Nanobody designs against a Salinigranum HalOD1 domain

The target is a HalOD1 output domain-containing protein from Salinigranum, and the sequence used may cover just one domain of it.

Target sequence: MNTTGTAHVRQDDTVLVTRSFTDEQPSKSILHAFAELDVDLFGTEELLADVVDPDALDELLRTADGRIRASMVLWDHPVVVTSDVVRVFDPATDGE

The binder is a 112-residue nanobody, beginning from this sequence: EVQLVESGGGLVQAGGSLRLSCVASGITIEDDIMAWYRQPPGNERDWVATIFKEKTRYADSVKGRFTVSRDNAKNTLYLQMNSLEPEDTATYYCWDPDNYIWGQGTLVTVSS

Computed backbone of the complex, before any changes:
Amino acid sequence: MNTTGTAHVRQDDTVLVTRSFTDEQPSKSILHAFAELDVDLFGTEELLADVVDPDALDELLRTADGRIRASMVLWDHPVVVTSDVVRVFDPATDGE
Amino acid sequence: EVQLVESGGGLVQAGGSLRLSCVASGITIEDDIMAWYRQPPGNERDWVATIFKEKTRYADSVKGRFTVSRDNAKNTLYLQMNSLEPEDTATYYCWDPDNYIWGQGTLVTVSS
Repeated sequence: MNTTGTAHVRQDDTVLVTRSFTDEQPSKSILHAFAELDVDLFGTEELLADVVDPDALDELLRTADGRIRASMVLWDHPVVVTSDVVRVFDPATDGE
Repeated sequence: EVQLVESGGGLVQAGGSLRLSCVASGITIEDDIMAWYRQPPGNERDWVATIFKEKTRYADSVKGRFTVSRDNAKNTLYLQMNSLEPEDTATYYCWDPDNYIWGQGTLVTVSS
């Protein structure tokens, strides 16, 4: 019964950045959220396209009319994105 | 037909200056993240500078010497490089991560 009162969200991770966006593709907003952090993660080895097809992600979220959210790990950070909000979380850690 | 084309590289004496240009065609870079990277001979590509809207960021090794800027009317990204040092020798690339496009690079050689 470990799923009762605490299993309704992904993790109790710290949110590093929350970015609201309009008129911007979700895939670009993910990159813009990371651009606001003090860590430069851009380069040839850690691409969004290695995790998910950016065009497919954008089309999915655009057509879902706010009813879908996507979750992924990018550059060792959990990321949650919808059609108008992206959140980047601290790397997964347990509060022991 | 989508491409980024760098220019302005060349041979320059230490302490000198160069301005690199990166002209975009087939895309509009006005609202994009744009970055400069450099690859010293035989080494990995290193981040140099990023511009997003009015916010600019620089690697510690170039801070105070290099300035990134953009002219949206000309769809062009610039890197002004002052007080050049031999360790700045590299091929310089512009990068548009929003569209996942690299330029072909322009070689900068700084001699003592």

The site runs along a target helix bearing K28, L31, H32, A35 and E36 into a loop with D38, D40, F42 and L47. It mixes nonpolar side chains with acidic ones. Residues are numbered sequentially along each chain, without an antibody numbering scheme. All structures and binding effects here are computational predictions, and none is measured. The starting nanobody is the current lead, and each design is built on and compared with the lead of the moment.

Design 1. Following I33V, F52L, P97T and Y100P, the binder is predicted to bind less tightly. In the lead, I33 of CDR1 rests against target L31, H32, A35 and F42, and F52 of CDR2 against target H32. In CDR3, P97 meets target F42 and Y100 meets target L47. The variant has no reliable pose, so its contacts are unknown and no single replacement can be blamed.

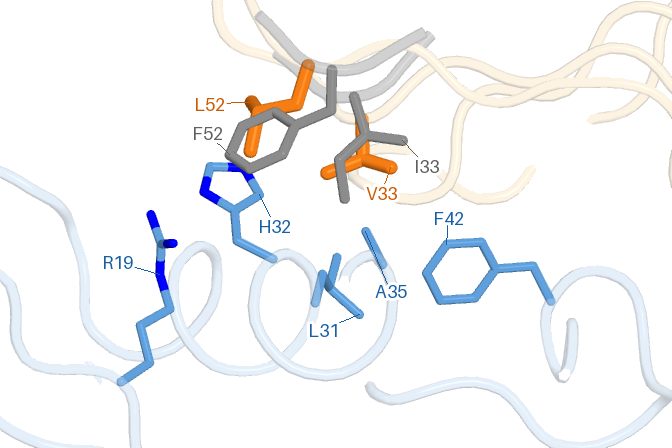
I33V and F52L near target L31, H32, A35 and F42, with old side chains in gray, new ones in orange and target residues in blue. These views use one predicted model apiece and draw its polar contacts as dashes; the text follows the consensus of the predictions, so the two can differ.

Design 2. The combination I33D, F52M, D98G and Y100G weakens predicted binding, and the model cannot place the binder with confidence. The lead's D98, in CDR3, hydrogen-bonds to target H32 and lies against target K28. Glycine has no side chain to do either. Aspartate at binder position 33 would also bring a charge into a largely nonpolar patch, which may add to the cost.

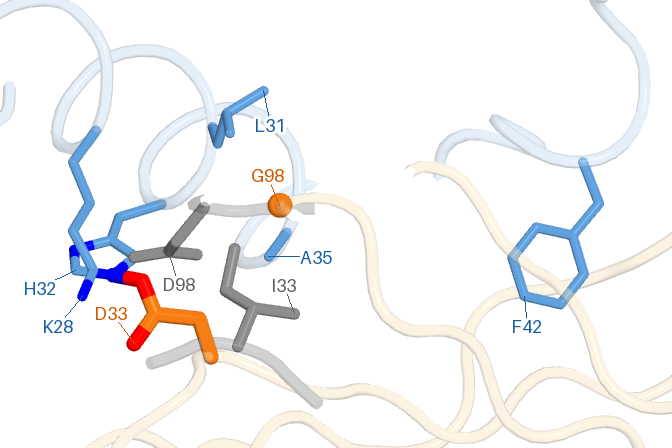
I33D and D98G with target K28, L31, H32, A35 and F42.

Design 3. For P97S with D98T, the computed change in binding is a decrease, and no dependable pose emerges. These CDR3 neighbours contact target F42 and H32, respectively, in the lead. Serine frees a backbone that proline restrains, while threonine drops the carboxylate. Either could matter, and the pair does not separate them.

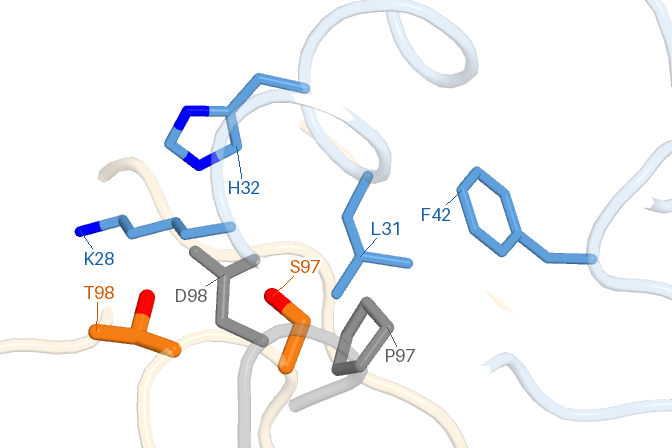
P97S and D98T beside target K28, L31, H32 and F42.

Design 4. The D32Y, F52S, K55L and D98Q variant is predicted to bind worse, with an uncertain placement. Binder D32 has no steady contact in the lead, and K55 in CDR2 only grazes target A35 and E36. Binder F52 and D98 both engage target H32, so losing the ring and the acid together is a plausible cause.

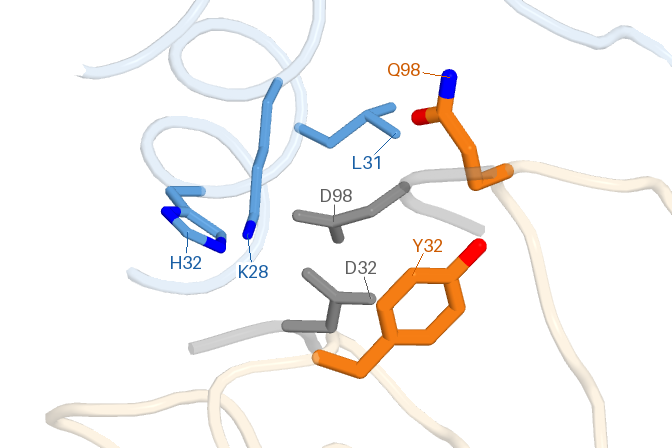
D98Q and D32Y with target K28, L31 and H32.

Design 5. After I33W, F52L, W95I and Y100D, the modelled binder holds the target more loosely than the current lead does, and its pose is unresolved. Tryptophan may be too bulky where binder I33 fits between the target helix and F42. Aspartate is a poor chemical match for target L47, which binder Y100 touches. Binder W95, in CDR3, has no steady contact to lose in this lead.

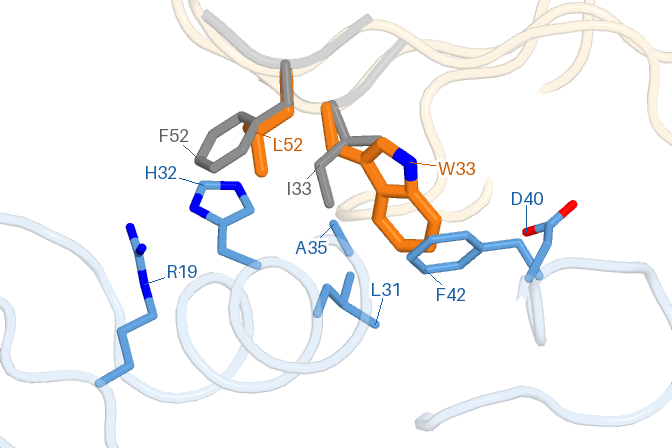
I33W and F52L laid onto the earlier design's pose, near target L31, H32, A35 and F42.

Design 6. After D31L, I33L, K53S and D98Y, predicted affinity is lower. Binder K53, in CDR2, sits near the like charge of target R19, and serine would remove that repulsion. Binder D31, in CDR1, only brushes target H32. Any relief may be outweighed by reshaping binder I33 and replacing the hydrogen-bonding D98, but there is no trustworthy pose to check.

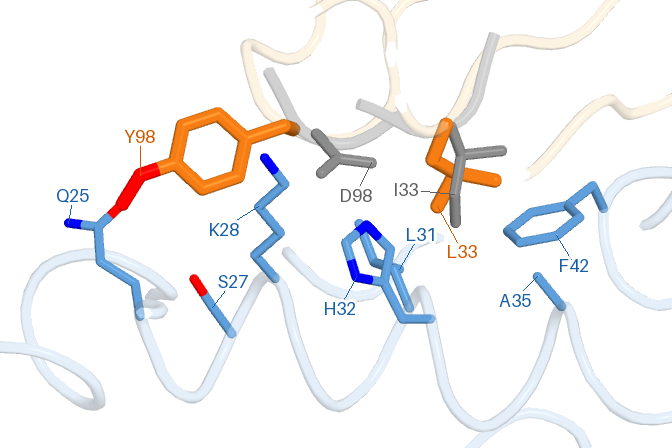
I33L and D98Y among target K28, L31, H32, A35 and F42.

Design 7. Following D31N, I33M, F52W and D98Y, the binder is expected to bind less tightly. All four binder positions border target H32 in the lead, and three receive longer or larger side chains. Crowding around the histidine is one possible reading, though the variant settles into no clear arrangement.

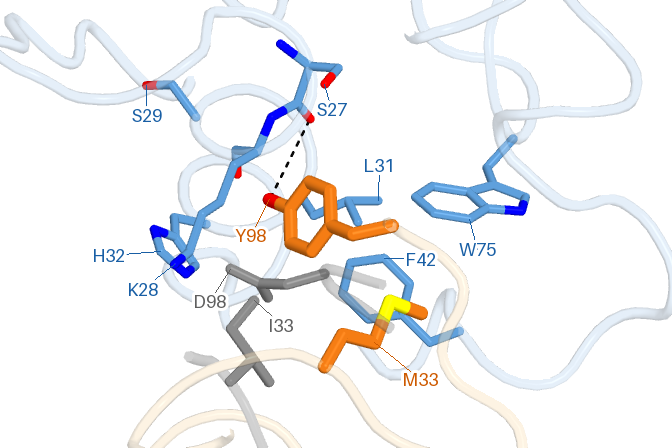
D98Y and I33M near target K28, L31, H32 and F42.

Design 8. Together, D31N, R57E, D98L and Y100F weaken computed binding and leave the pose in doubt. The lead's R57, in CDR2, lies against target D38, forming a salt bridge with it and a hydrogen bond to its backbone. Glutamate would set one acid against another. Leucine at binder position 98 also cannot keep the side-chain hydrogen bond to target H32.

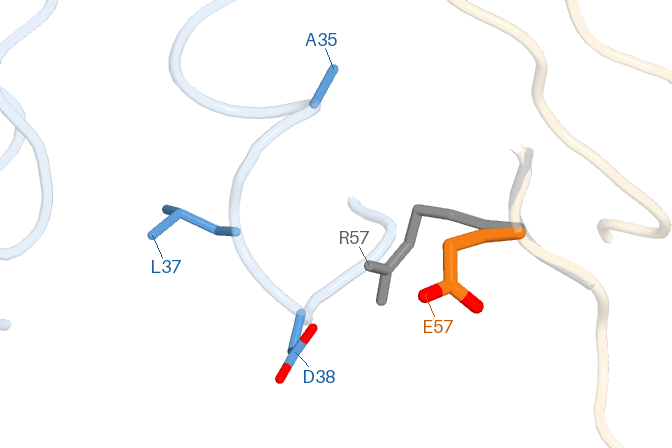
R57E laid onto the earlier design's pose, beside target A35, L37 and D38.

Design 9. For I33K, F52L, R57W and D98N, the predicted change in binding is a decrease, without a credible pose. Lysine would put a charge near target L31 and F42, while tryptophan removes the binder's positive partner for target D38. Asparagine preserves the shape of binder D98, but the other replacements obscure whether that is enough.

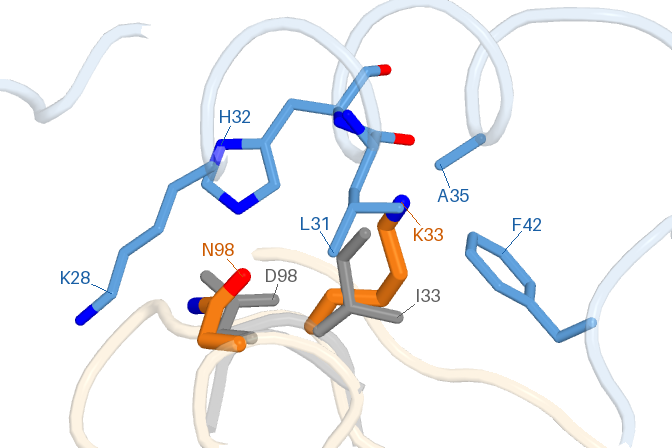
I33K and D98N laid onto the earlier design's pose, with target K28, L31, H32, A35 and F42.

Design 10. The D32N, R57L, D98S and Y100N variant binds worse in the prediction, and its position on the target is unsettled. Binder I33 and F52 remain, so they are not sufficient in this setting. The loss may come from giving up the binder's polar links to target D38 and H32, along with the ring against target L47.

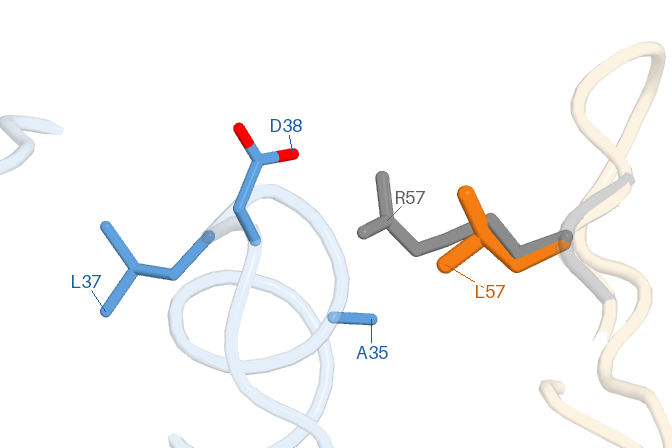
R57L laid onto the earlier design's pose, near target A35, L37 and D38.

Design 11. After I33T, F52M, K55S and D98Y, the binder is predicted to grip more loosely than the current lead. Threonine keeps the branching of binder I33 but brings a hydroxyl toward target L31 and F42. Binder F52 and D98 also change, so the surface facing target H32 is substantially altered. The model offers no firm pose.

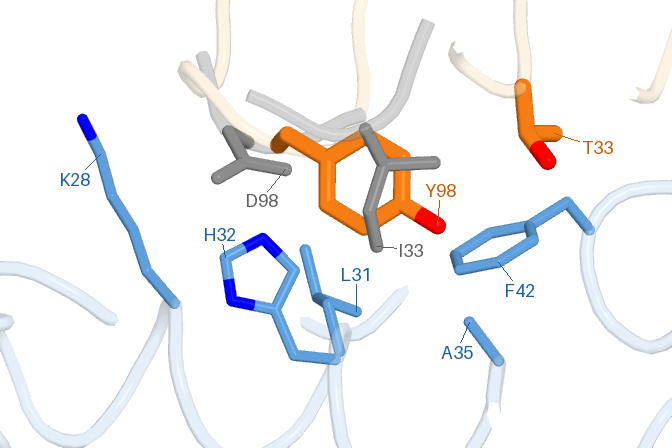
D98Y and I33T with target K28, L31, H32, A35 and F42.

Design 12. After F52L and D98Y, computed affinity is lower and the placement is unreliable. Changing just these two partners of target H32 is enough to lose the pose. This suggests that the histidine favors the binder's aromatic ring, its small acid, or both.

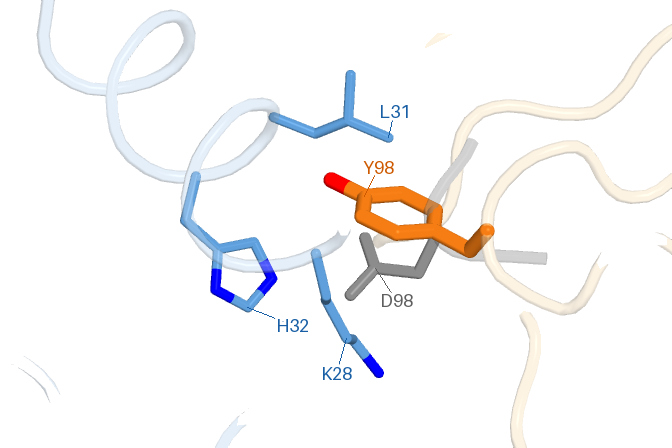
D98Y beside target K28, L31 and H32.

Design 13. Following D31T and R57K, the binder is predicted to bind about as tightly as the current lead. Binder T31 skims target H32, as the aspartate did. Binder K57 still rests on target D38 and hydrogen-bonds to its backbone, but the salt bridge is gone. Binder F52 and K55 gain contact with target E36. The bridge therefore seems dispensable, or these gains offset it. Neither replacement is kept.

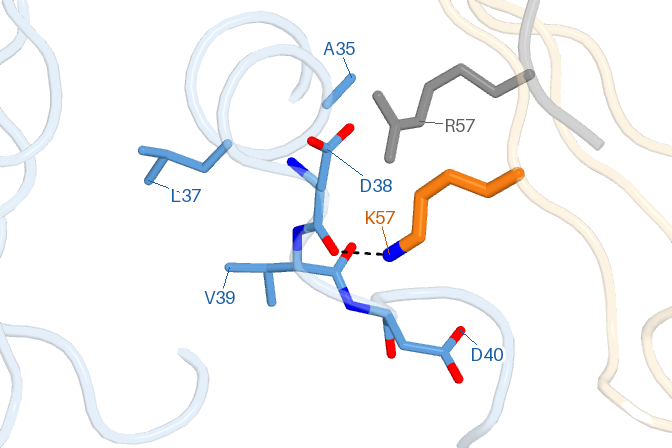
R57K with target A35, L37, D38, V39 and D40.

Design 14. The set I33L, F52K, R57P and D98V weakens predicted binding and yields no convincing pose. Proline at binder position 57 cannot donate the hydrogen bond that both arginine and lysine make to the target backbone. Lysine and valine also displace the ring and acid that flank target H32, so several causes are possible.

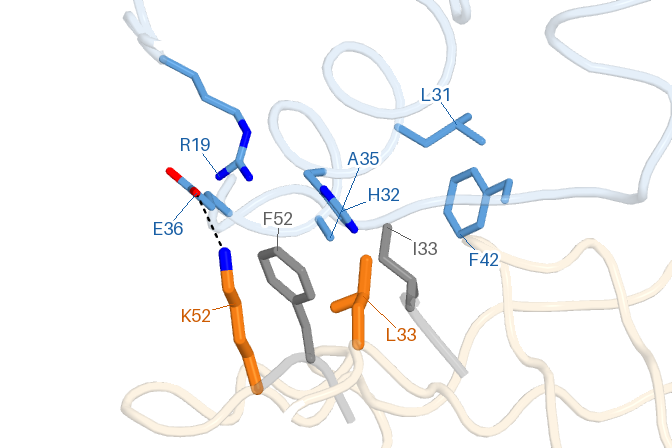
I33L and F52K near target R19, L31, H32, A35, E36 and F42.

Design 15. For I33V with Y100R, the predicted change in binding is an increase. Binder V33 keeps target L31 and F42 but loses H32 and A35. Where binder Y100 lay on target L47, R100 reaches target P54 and forms a salt bridge with D55. Binder F52 and K55 also pick up target E36. The new charge pair is a likely contributor, although neither replacement is tested alone. Both carry forward in the new lead.

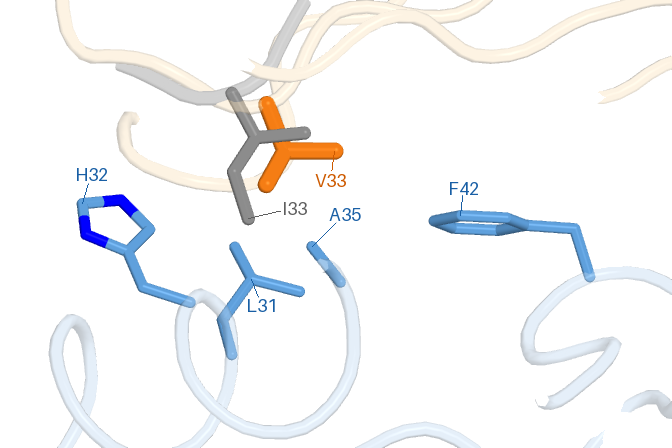
I33V with target L31, H32, A35 and F42.

Design 16. The T50D, K53G, T56K and P97G variant is predicted to bind far better, and the pose shifts. In CDR2, binder D50 gives up threonine's contact with target F42, G53 removes the positive charge near target R19, and position 56 has no steady contact before or after. Binder P97 lay against target L31 and F42 in the previous lead, whereas G97 only grazes L31. Binder V33 trades target F42 for A35, and binder K55 leaves target E36 and forms a salt bridge with D38. In the framework, binder D46 now meets target F42 and E44 meets target E45. Less repulsion and more flexible loops may allow this reseating, but the lost contacts do not themselves explain the gain. All four replacements pass into the new lead.

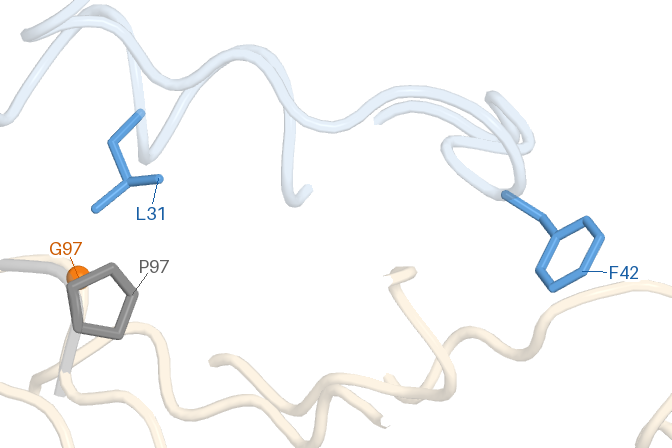
P97G beside target L31 and F42.

Design 17. After F52M and A59L, the modelled binder holds on far more loosely than the current lead, with no reliable pose. The lead's F52 spans target H32, A35 and E36, and its A59, also in CDR2, sits against target F42. Flexible methionine may cover the helix less well than a flat ring, and leucine may be too large for the alanine's space. Both are discarded.

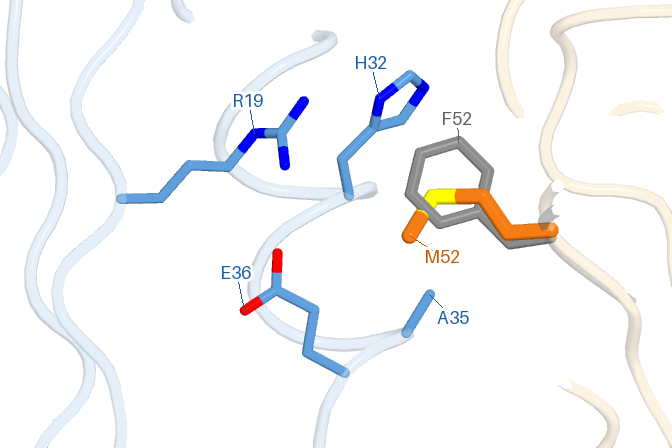
F52M with target R19, H32, A35 and E36.

Design 18. After D31S and R100M, predicted affinity is lower. Binder S31 still only brushes target H32. Binder M100 keeps the contact with target P54 but loses the salt bridge to D55, and framework W47 of the binder loses target F42. Since little changes at binder position 31, the missing charge is the likelier cause. The lead stands.

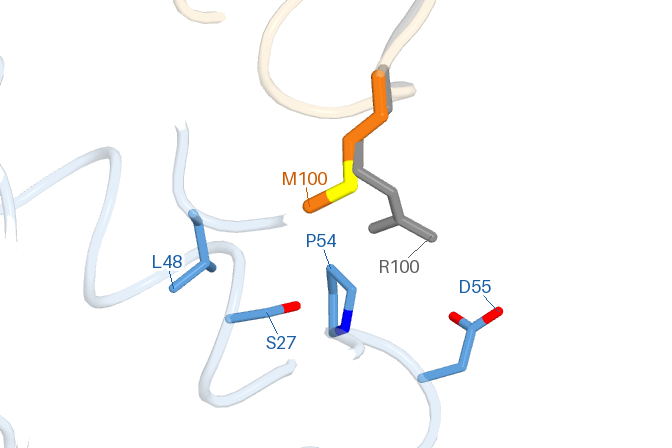
R100M near target S27, L48, P54 and D55.

Design 19. Following F52L, K55S, R57M and R100Y, the binder is predicted to bind far less tightly, and its pose is uncertain. In the lead, binder K55 and R100 pair with target D38 and D55. Binder R57 rests on target A35 and hydrogen-bonds to the backbone of F34 and L37. Removing three positive charges against this acidic surface, along with the binder's F52 ring, plausibly accounts for the drop.

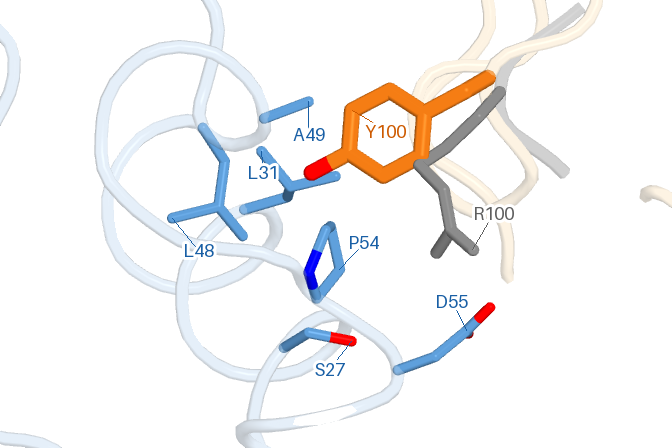
R100Y with target S27, L31, L48, A49, P54 and D55.

The best overall is design 16, which carries I33V, T50D, K53G, T56K, P97G and Y100R. It is predicted to bind far better than the starting nanobody, and its modelled interface is moderately confident.

Final sequence: EVQLVESGGGLVQAGGSLRLSCVASGITIEDDVMAWYRQPPGNERDWVADIFGEKKRYADSVKGRFTVSRDNAKNTLYLQMNSLEPEDTATYYCWDGDNRIWGQGTLVTVSS

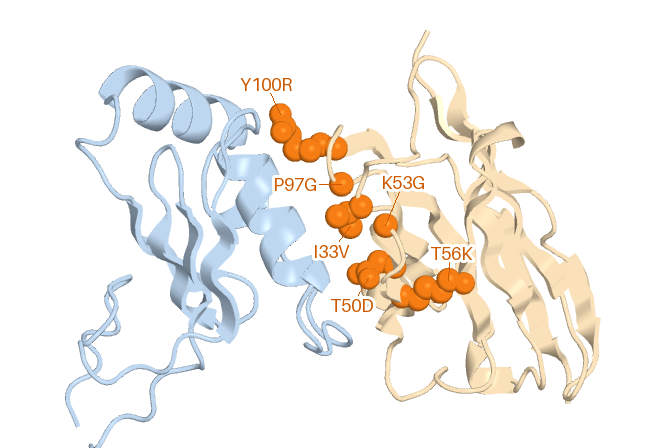
The whole final complex, with the target in pale blue, the binder in pale orange and side chains that differ from the start as orange spheres.

The predictions favor a binder that covers the target helix with a compact nonpolar residue at position 33, a phenyl ring at 52 and an aspartate at 98 that hydrogen-bonds to target H32. Every design replacing binder F52 or D98 fares worse, though neither is changed alone. Binder W47 and A59 meet target F42, and binder W95 and W102 meet target L47, giving these loop residues nonpolar partners.

Around that core, the predictions favor positive side chains facing the target's acids, with binder K55 at D38 and R100 at D55, and a long hydrogen-bond donor at binder position 57 for the target backbone. Glycines at binder positions 53 and 97 belong to the favored pose, with support only as part of a group. The things to avoid appear to be charge or great bulk at binder position 33, loss of the partners of target H32, and removal of the positive charges at binder positions 55, 57 and 100. Binder E44 and D60 remain near the like charges of target E45 and D40, and replacing them is untested.